# Side-chain swaps in a nanobody against cyclin A

The starting design was a 118-residue nanobody, modelled with all three CDR loops against a largely helical surface on the N-terminal cyclin domain of Drosophila melanogaster G2/mitotic-specific cyclin-A.

Target: DILEYFRESEKKHRPKPLYMRRQKDISHNMRSILIDWLVEVSEEYKLDTETLYLSVFYLDRFLSQMAVVRSKLQLVGTAAMYIAAKYEEIYPPEVGEFVFLTDDSYTKAQVLRMEQVILKILSFDLC

Starting nanobody: EVQLVESGGGLVQPGGSLTLSCAASGFIFRLNEMAWYRQAPGKKRELVAGVGLSDYKYYMDSVKGRFTISRDNAKNSVYLQMNSLRAEDTAVYYCAAQPLFSEEVKYWGQGTLVTVSS

Co-folded model of the target and the binder:
């Protein structure tokens, strides 16, 4: 299933110790860590596996088109899951709940602004 | 209010064992990376071990094979099992939590003293 696939892929590419992860560049390790975080969020909020799958899909589409600094990587993931939840969930979490899950690392305005950027990138990829 | 409360420190002989515990509250524990740091007198505080969200673990070289970090998300707790203790392991040990991709620890505990002496 989707969750097992993501976890097996991450084990194959197990990242270096956390203090090594403080390098300034976006890496495969950082993507894996972000996906781990998204999995935990989906479990905390009991989100559908389709929501998690779409979140990772949107994240990867965005990363294929846009350079991201490390301080914004979690913001991209947060906004991607917010979009996916609104598409897939009967009762999607509000944007404020996503802000809370980041321990307030970003504001509601930042999440909403990132949502719009992601949606533009996704619409560019549509046929 | 965020709290990280360490316990389990004490006096132990070389070769002995101790288990440190850290009880966390005031934040969503399972969504944060957790770590143990230590500070010996006159030395800088140093990272000892950490555990990520998917139970990925890392250790400083000098403790590999002797120390084991673990987390229990149901109890909001992180532990450090310290075996084969040496005099150089004497320090105040601090529980720490940090948000994803942060370059700084966001929350520190008060510390628990470990003394390894004959």
């Amino acid at each position: 299933d989707i969750l097992e696939y993501f976890r097996e892929s991450e084990k194959k590419h197990r990242p270096k110790p956390l203090y090594m992860r403080r390098q300034k560049d976006i890496s495969h390790n950082m993507r894996s860590i972000l996906i781990d975080w998204l999995v935990e969020v989906s479990e905390e909020y009991k989100l559908d596996t389709e929501t998690l799958y779409l979140s990772v899909f949107y994240l990867d589409r965005f990363l294929s088109q846009m350079a991201v600094v490390r301080s914004k990587l979690q913001l991209v993931g947060t906004a991607a899951m917010y979009i996916a939840a609104k598409y897939e969930e009967i009762y999607p979490p509000e944007v404020g709940e996503f802000v809370f899950l980041t321990d307030d690392s970003y504001t509601k305005a930042q999440v909403l602004r990132m949502e719009q950027v992601i949606l533009k990138i996704l619409s560019f990829d549509l046929c | 209010e965020v709290q990280l409360v360490e316990s389990g420190g004490g006096l132990v002989q070389p070769g002995g064992s101790l288990t440190l515990s850290c009880a966390a509250s005031g934040f969503i524990f399972r969504l944060n990376e957790m770590a143990w740091y230590r500070q010996a007198p006159g030395k800088k505080r140093e990272l000892v071990a950490g555990v990520g969200l998917s139970d990925y673990k890392y250790y400083m070289d000098s403790v590999k094979g002797r120390f084991t970090i673990s987390r229990d998300n149901a109890k909001n707790s992180v532990y450090l099992q310290m075996n084969s203790l040496r005099a150089e392991d004497t320090a105040v040990y601090y529980c720490a939590a940090q948000p994803l991709f942060s370059e700084e620890v966001k929350y520190w505990g008060q510390g628990t003293l470990v003394t390894v002496s004959s």

All structures and binding outcomes here were computed, not measured. Numbering runs sequentially along each chain.

In the binder's CDR1, Arg30 faced target glutamates, Leu31 lay against target Trp37, Glu40, Val41 and Leu101, and Ile28 met target Phe100. CDR2 placed Leu53 and Ser54 along target Asp36, Trp37 and Glu40. CDR3 set Leu100 and Phe101 on a hydrophobic patch around target Ile33 and Leu34, while its Lys106 and Tyr107 reached Asp103 in a target loop.

## 1. Arg30Phe

Binder Arg30 formed salt bridges with target Glu40, Glu43 and Glu44. Per the model, swapping it for phenylalanine probably impaired recognition severely, and the start remained the working design. The mutant could not be placed reliably, so its contacts were unknown. A neutral ring presumably could not replace a positive charge beside this acidic cluster.

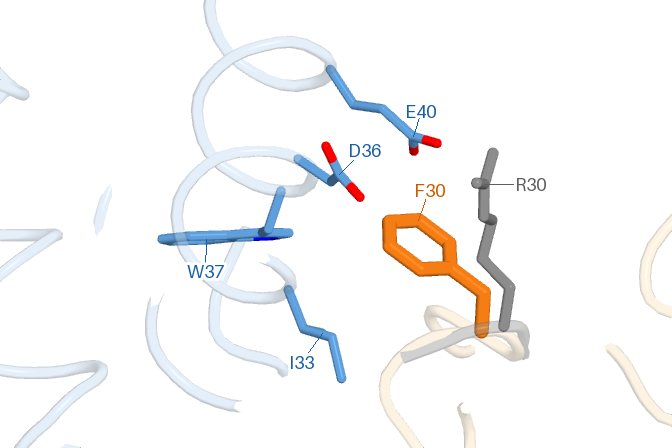
Arg30Phe near target Ile33, Asp36, Trp37 and Glu40, with the old binder overlaid on the new pose (old side chain gray, new orange, target blue). Throughout, dashed lines are the polar contacts of just the one model drawn; some don't hold up in repeat predictions, and the text doesn't count them.

## 2. Phe101Leu

Binder Phe101 nestled among target Met30, Ile33, Leu34, Leu73 and Gln74. The leucine form was predicted to perform on a par with the working design and was not kept. The pose shifted: leucine touched target Tyr19, Ile33 and Leu73, with a backbone hydrogen bond to Tyr19. New contacts elsewhere, including a salt bridge from binder Glu33 to target Arg22, may have offset the lost ring.

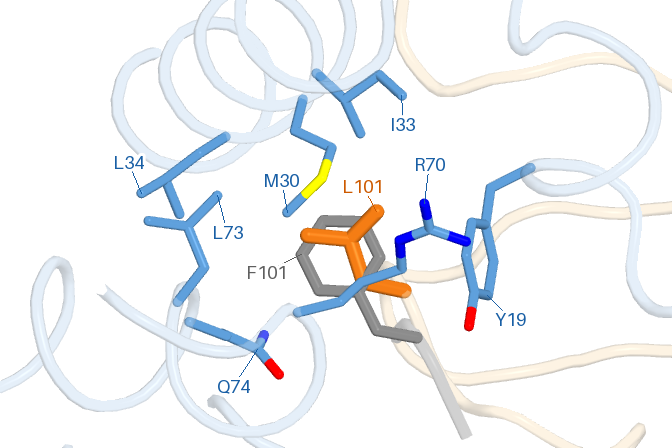
Phe101Leu with target Tyr19, Met30, Ile33, Leu34, Leu73 and Gln74.

## 3. Tyr107Asn

Binder Tyr107 leaned on target Asp103 and hydrogen-bonded to it. Following the swap, the modelled complex was about equally stable, and tyrosine stayed. Asparagine only grazed the aspartate, while binder Ile28 and Arg30 gained contacts with target Glu44 and Glu43, respectively. Either these compensated or the tyrosine contributed little.

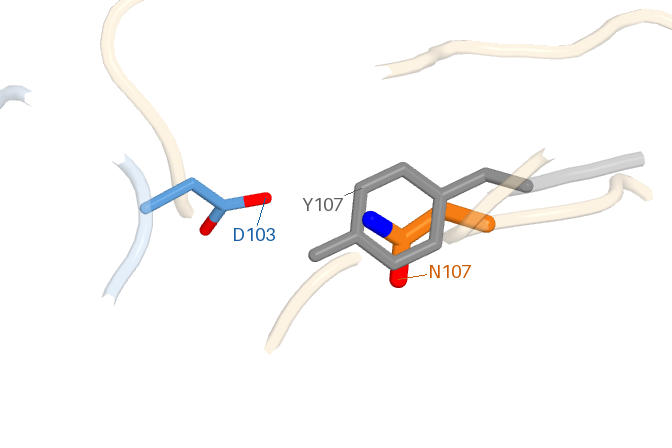
Tyr107Asn beside target Asp103.

## 4. Ser54Lys

Binder Ser54 touched target Asp36 and made a hydrogen bond to it. According to the model, lysine probably enhanced recognition, and this mutant became the working design. Lys54 lay against target Leu3 and Asp36 and formed a salt bridge with Glu40. Its length and positive charge likely suited the acidic helix.

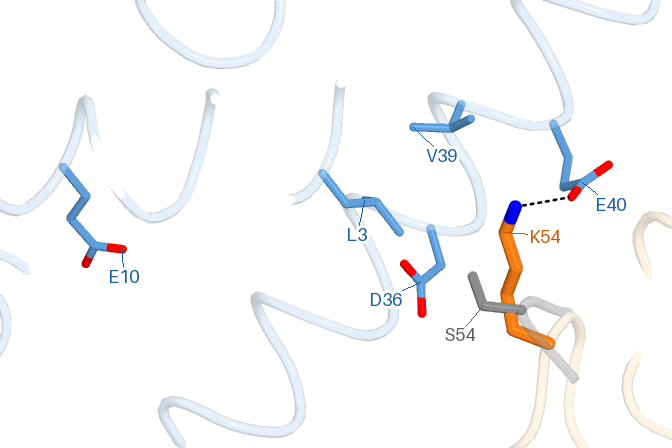
Ser54Lys among target Leu3, Asp36, Val39 and Glu40.

## 5. Glu33Trp and Pro99Thr

Binder Glu33 brushed target Ile33, and binder Pro99 scarcely reached target Ser105. The double mutant performed slightly better than the working design in the prediction, and both swaps were carried forward.

Trp33 rested on target Ile33, while Thr99 had no stable partner. At target Asp103, binder Asn32 gained a hydrogen bond and binder Lys106 lost its salt bridge. A ring plausibly suited the hydrophobic neighbour better than an acid, but neither swap was tested alone here.

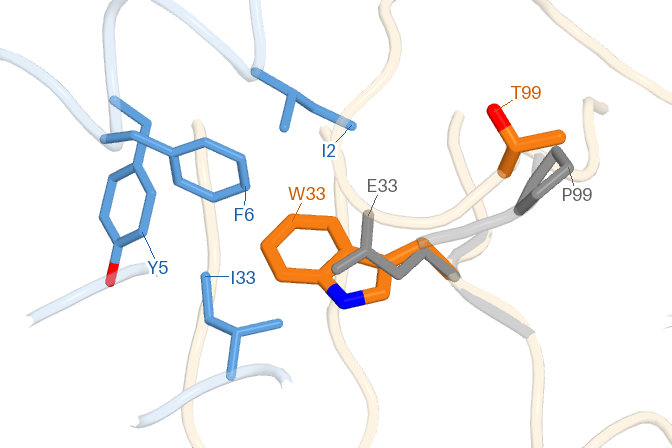
Glu33Trp and Pro99Thr with target Ile2, Tyr5, Phe6 and Ile33, the old binder overlaid on the new pose.

## 6. Trp33Ile and Tyr107Asn

Binder Trp33 contacted target Ile33, while binder Tyr107 now only skimmed target Asp103. After both swaps, the complex was predicted to be about as stable, and neither was adopted. The new isoleucine met target Phe6, asparagine stayed marginal, and binder Tyr56 gained contacts with target Phe6 and Asn29. The tryptophan ring thus seemed replaceable.

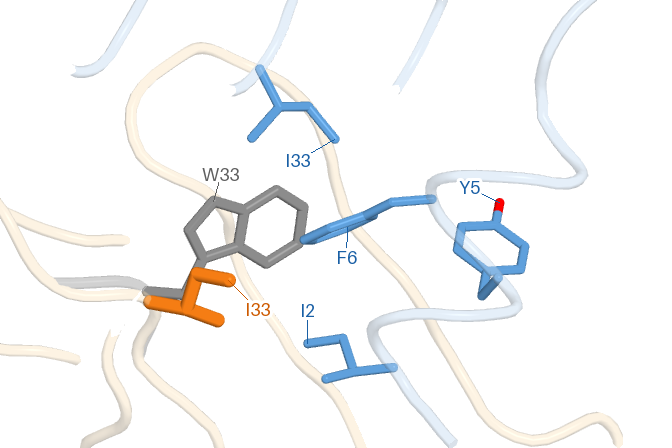
Trp33Ile near target Ile2, Tyr5, Phe6 and Ile33.

## 7. Asn32Leu, Gly52Ile and Asp55Gly

Binder Asn32 hydrogen-bonded to target Asp103, whereas binder Gly52 and Asp55 had no lasting target contact. Per the model, the three swaps together probably enhanced recognition greatly, and all entered the working design.

Leu32 hardly touched the aspartate, Ile52 settled on target Ile33, and Gly55 remained unengaged. Binder Lys54 added a salt bridge to target Glu43, while binder Trp33 left target Ile33. Covering a hydrophobic spot and removing a negative charge near an acidic surface could both have helped, but the credit could not be divided.

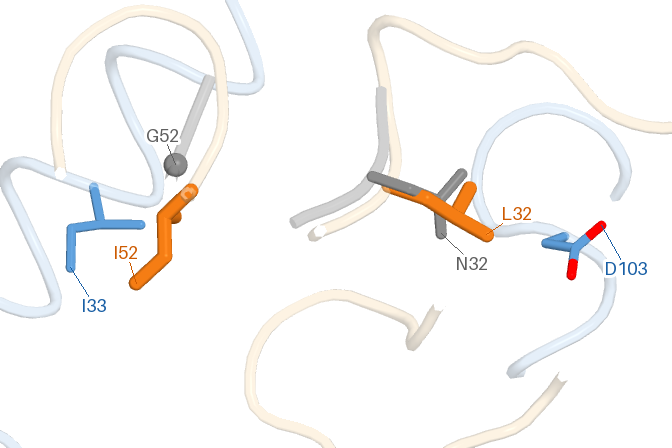
Gly52Ile and Asn32Leu with target Ile33 and Asp103.

## 8. Thr99Pro

Binder Thr99 by now rested against target Asp103. With proline restored, the mutant was computed to perform level with the working design, so threonine stayed. Proline lightly brushed target Thr102 and Ser105, and binder Leu32 took up contact with Asp103. Either uncharged residue apparently fitted here.

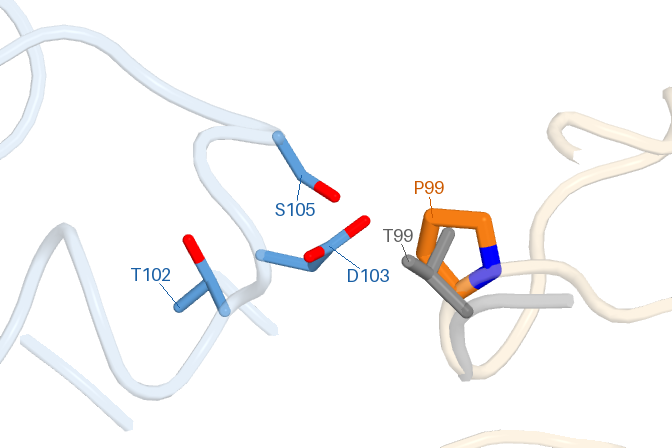
Thr99Pro beside target Thr102, Asp103 and Ser105.

## 9. Ile52Tyr

Binder Ile52 sat against target Ile33. Following the swap to tyrosine, predicted stability was essentially unchanged, and isoleucine was retained. The ring covered the same target residue, suggesting that nonpolar surface mattered more here than exact shape.

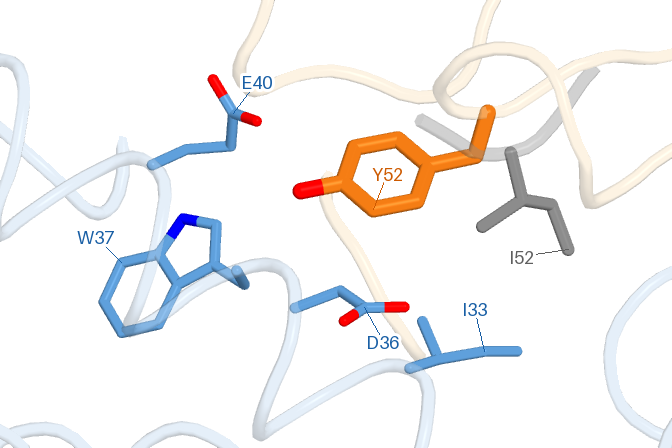
Ile52Tyr with target Ile33, Asp36, Trp37 and Glu40, the old binder overlaid on the new pose.

## 10. Phe101Leu

In the current working design, binder Phe101 touched target Met30, Ile33, Leu34 and Leu73. The model indicated that leucine probably impaired recognition, and it was dropped. Leucine held only target Ile33, and binder Leu31 lost its contacts with target Trp37 and Leu101. The smaller side chain likely underfilled the patch. The same swap had been neutral in mutant 2, where a shifted pose may have compensated, so tolerance in one background did not carry into another.

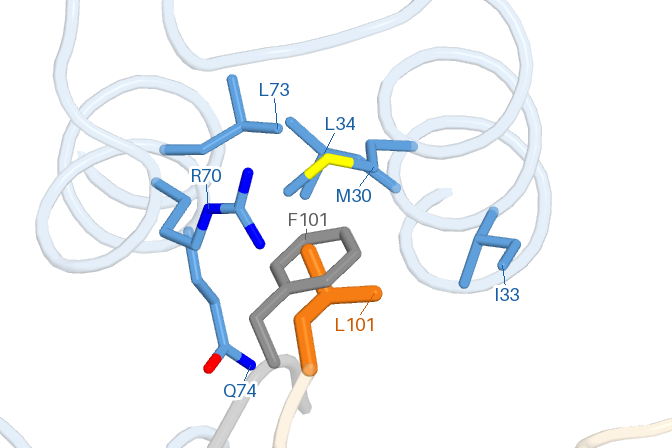
Phe101Leu among target Met30, Ile33, Leu34 and Leu73.

## 11. Gln98Leu

Binder Gln98 made no consistent contact with the target. The leucine form was expected to perform much like the working design and was not kept. Leucine found no partner either, which probably explained why its different chemistry mattered little.

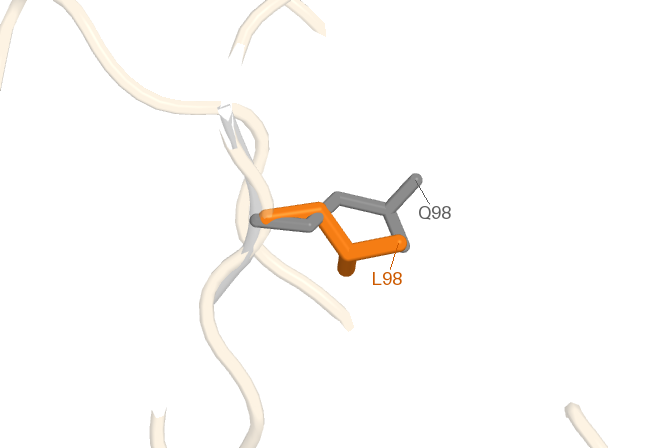
Gln98Leu, with no target residue near enough to draw.

## 12. Thr99Asp

Binder Thr99 lay against target Asp103. Following the swap to aspartate, the modelled complex was less stable, and threonine remained. Asp99 hydrogen-bonded to target Ser105 but brought its negative charge close to target Asp103. Repulsion likely outweighed the new bond, consistent with the tolerance of uncharged proline.

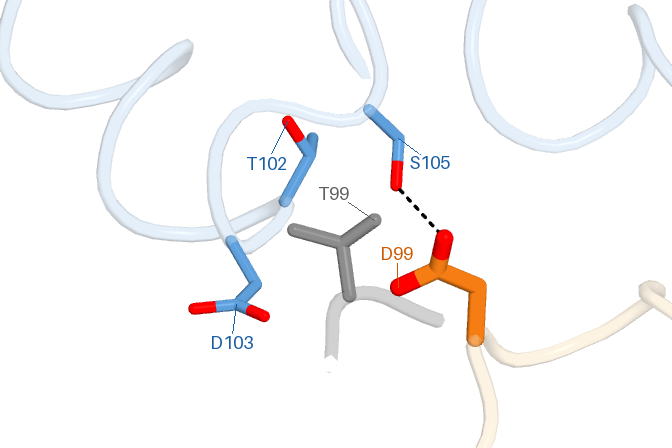
Thr99Asp beside target Thr102, Asp103 and Ser105.

## 13. Leu32His, Leu53Arg and Phe101Met

In the binder, Leu32 grazed target Asp103, Leu53 touched target Asp36 and Trp37, and Phe101 covered the hydrophobic patch. Per the model, the combination probably impaired recognition, and none of it was kept.

His32 hydrogen-bonded to target Asp103. Arg53 formed salt bridges with target Asp36 and Glu40 but left Trp37, and Met101 touched target Leu3, Leu34, Leu73 and Gln74 but left Met30 and Ile33. Binder Lys54 also lost its bridge to target Glu43. The new polar contacts may not have repaid these losses, though no single swap could be blamed.

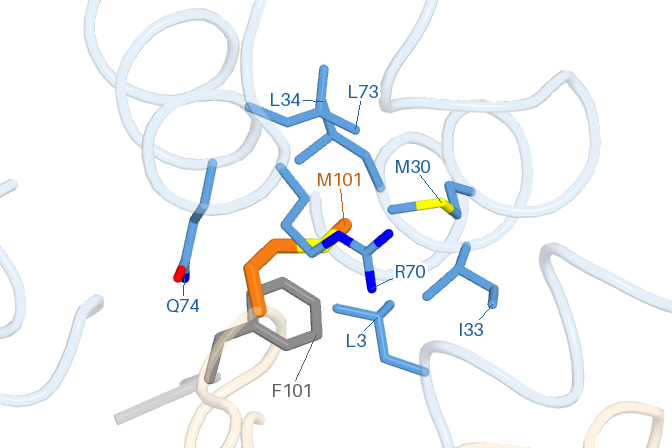
Phe101Met with target Leu3, Met30, Ile33, Leu34, Leu73 and Gln74.

## 14. Leu32Tyr

Binder Leu32 made only glancing contact with target Asp103. The tyrosine form was predicted to perform worse than the working design and was discarded. Tyrosine pressed against the aspartate and hydrogen-bonded to it, but binder Leu31 lost a backbone hydrogen bond to target Trp37, and binder Tyr56 lost its bond to target Asp36. Accommodating the ring may have disturbed its neighbours.

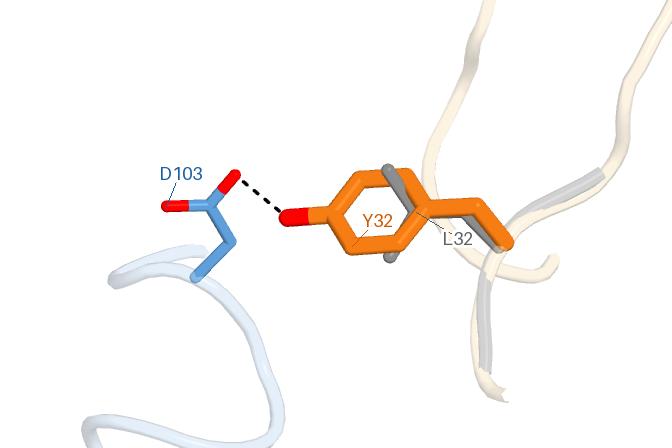
Leu32Tyr beside target Asp103.

## 15. Lys106His

Binder Lys106 held target Asp103 through a salt bridge and a hydrogen bond to its backbone. With histidine there, the computed complex was less stable, so lysine stayed. Histidine scarcely reached the aspartate, and was probably too short and too weakly charged to substitute.

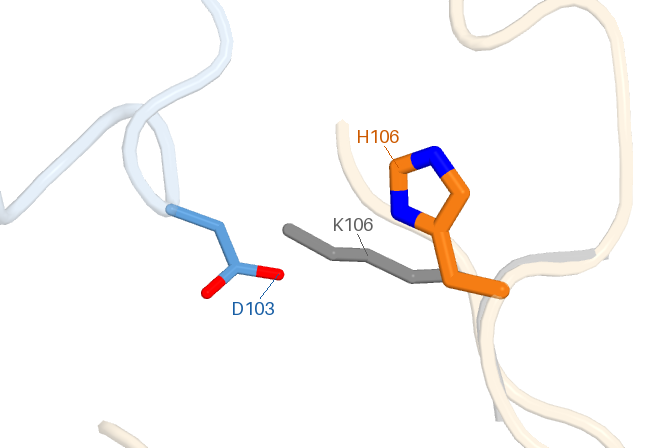
Lys106His beside target Asp103.

## 16. Tyr56Gly

Binder Tyr56 lay on target Ile33 and Asp36, hydrogen-bonding to the latter. By the model's estimate, glycine probably enhanced recognition slightly, and this mutant became the working design. Gly56 merely brushed target Phe6, while binder Lys54 regained contact with target Asp36. The contacts did not clearly explain the gain, although less bulk may have let CDR2 settle.

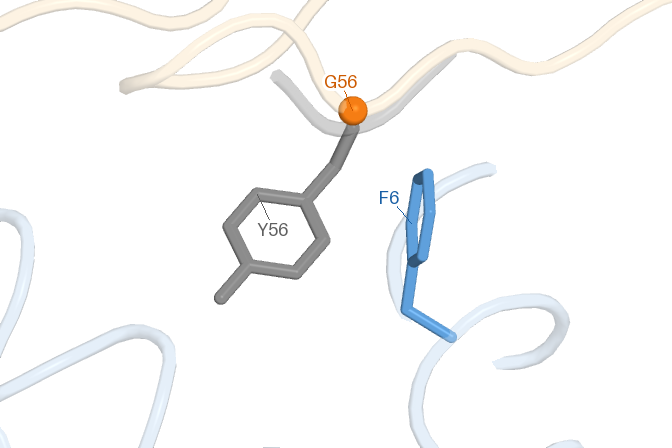
Tyr56Gly near target Phe6.

## 17. Ile28Gln

Binder Ile28 touched target Glu44 and Phe100. In the prediction, the glutamine form performed worse than the working design and was set aside. Glutamine kept only target Phe100, and binder Leu31 lost contact with target Val41. A branched, nonpolar side chain probably seated CDR1 better than a flexible amide.

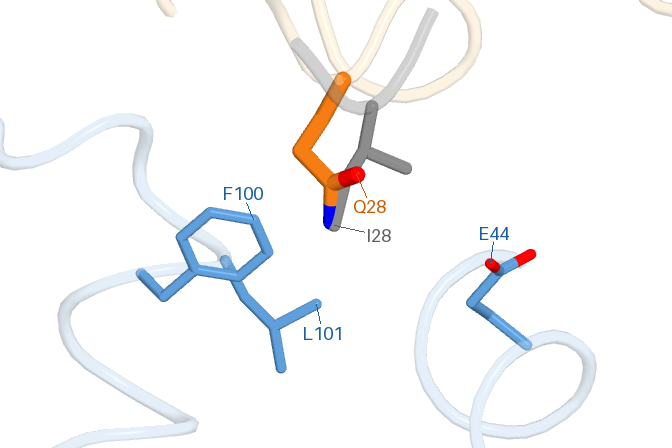
Ile28Gln with target Glu44, Phe100 and Leu101.

## The final design

Mutant 16 was the best overall, with a confidently modelled interface and far better predicted binding than the start. It carried Asn32Leu, Glu33Trp, Gly52Ile, Ser54Lys, Asp55Gly, Tyr56Gly and Pro99Thr.

Final nanobody: EVQLVESGGGLVQPGGSLTLSCAASGFIFRLLWMAWYRQAPGKKRELVAGVILKGGKYYMDSVKGRFTISRDNAKNSVYLQMNSLRAEDTAVYYCAAQTLFSEEVKYWGQGTLVTVSS

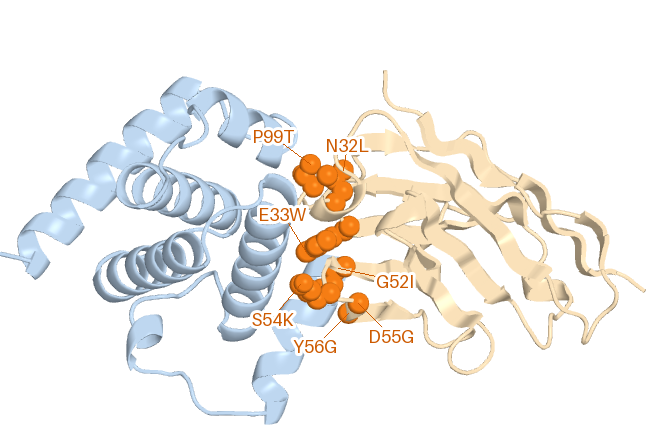
The final complex, with the target pale blue, the binder pale orange and side chains that differ from the start as orange spheres.

## What this target wanted from a binder

The predictions favored long, positive side chains facing the target's acids: binder Arg30 and Lys54 at the helix bearing target Glu40, Glu43 and Glu44, and binder Lys106 at target Asp103.

They also favored hydrophobic cover, with binder Phe101 on target Met30, Ile33, Leu34 and Leu73, binder Ile28 on target Phe100, and isoleucine or tyrosine at binder position 52 on target Ile33. Binder Leu31, Leu53 and Leu100 surrounded target Trp37, though none was swapped alone. Binder positions 33, 98 and 107 tolerated the alternatives tried, and position 56 slightly preferred glycine to tyrosine.

In the binder, the predictions disfavored losing the charge at 30 or 106, an acid at 99, glutamine at 28, tyrosine at 32 and, in the later background, leucine at 101. A new hydrogen bond or salt bridge did not ensure better predicted binding when established contacts were lost elsewhere.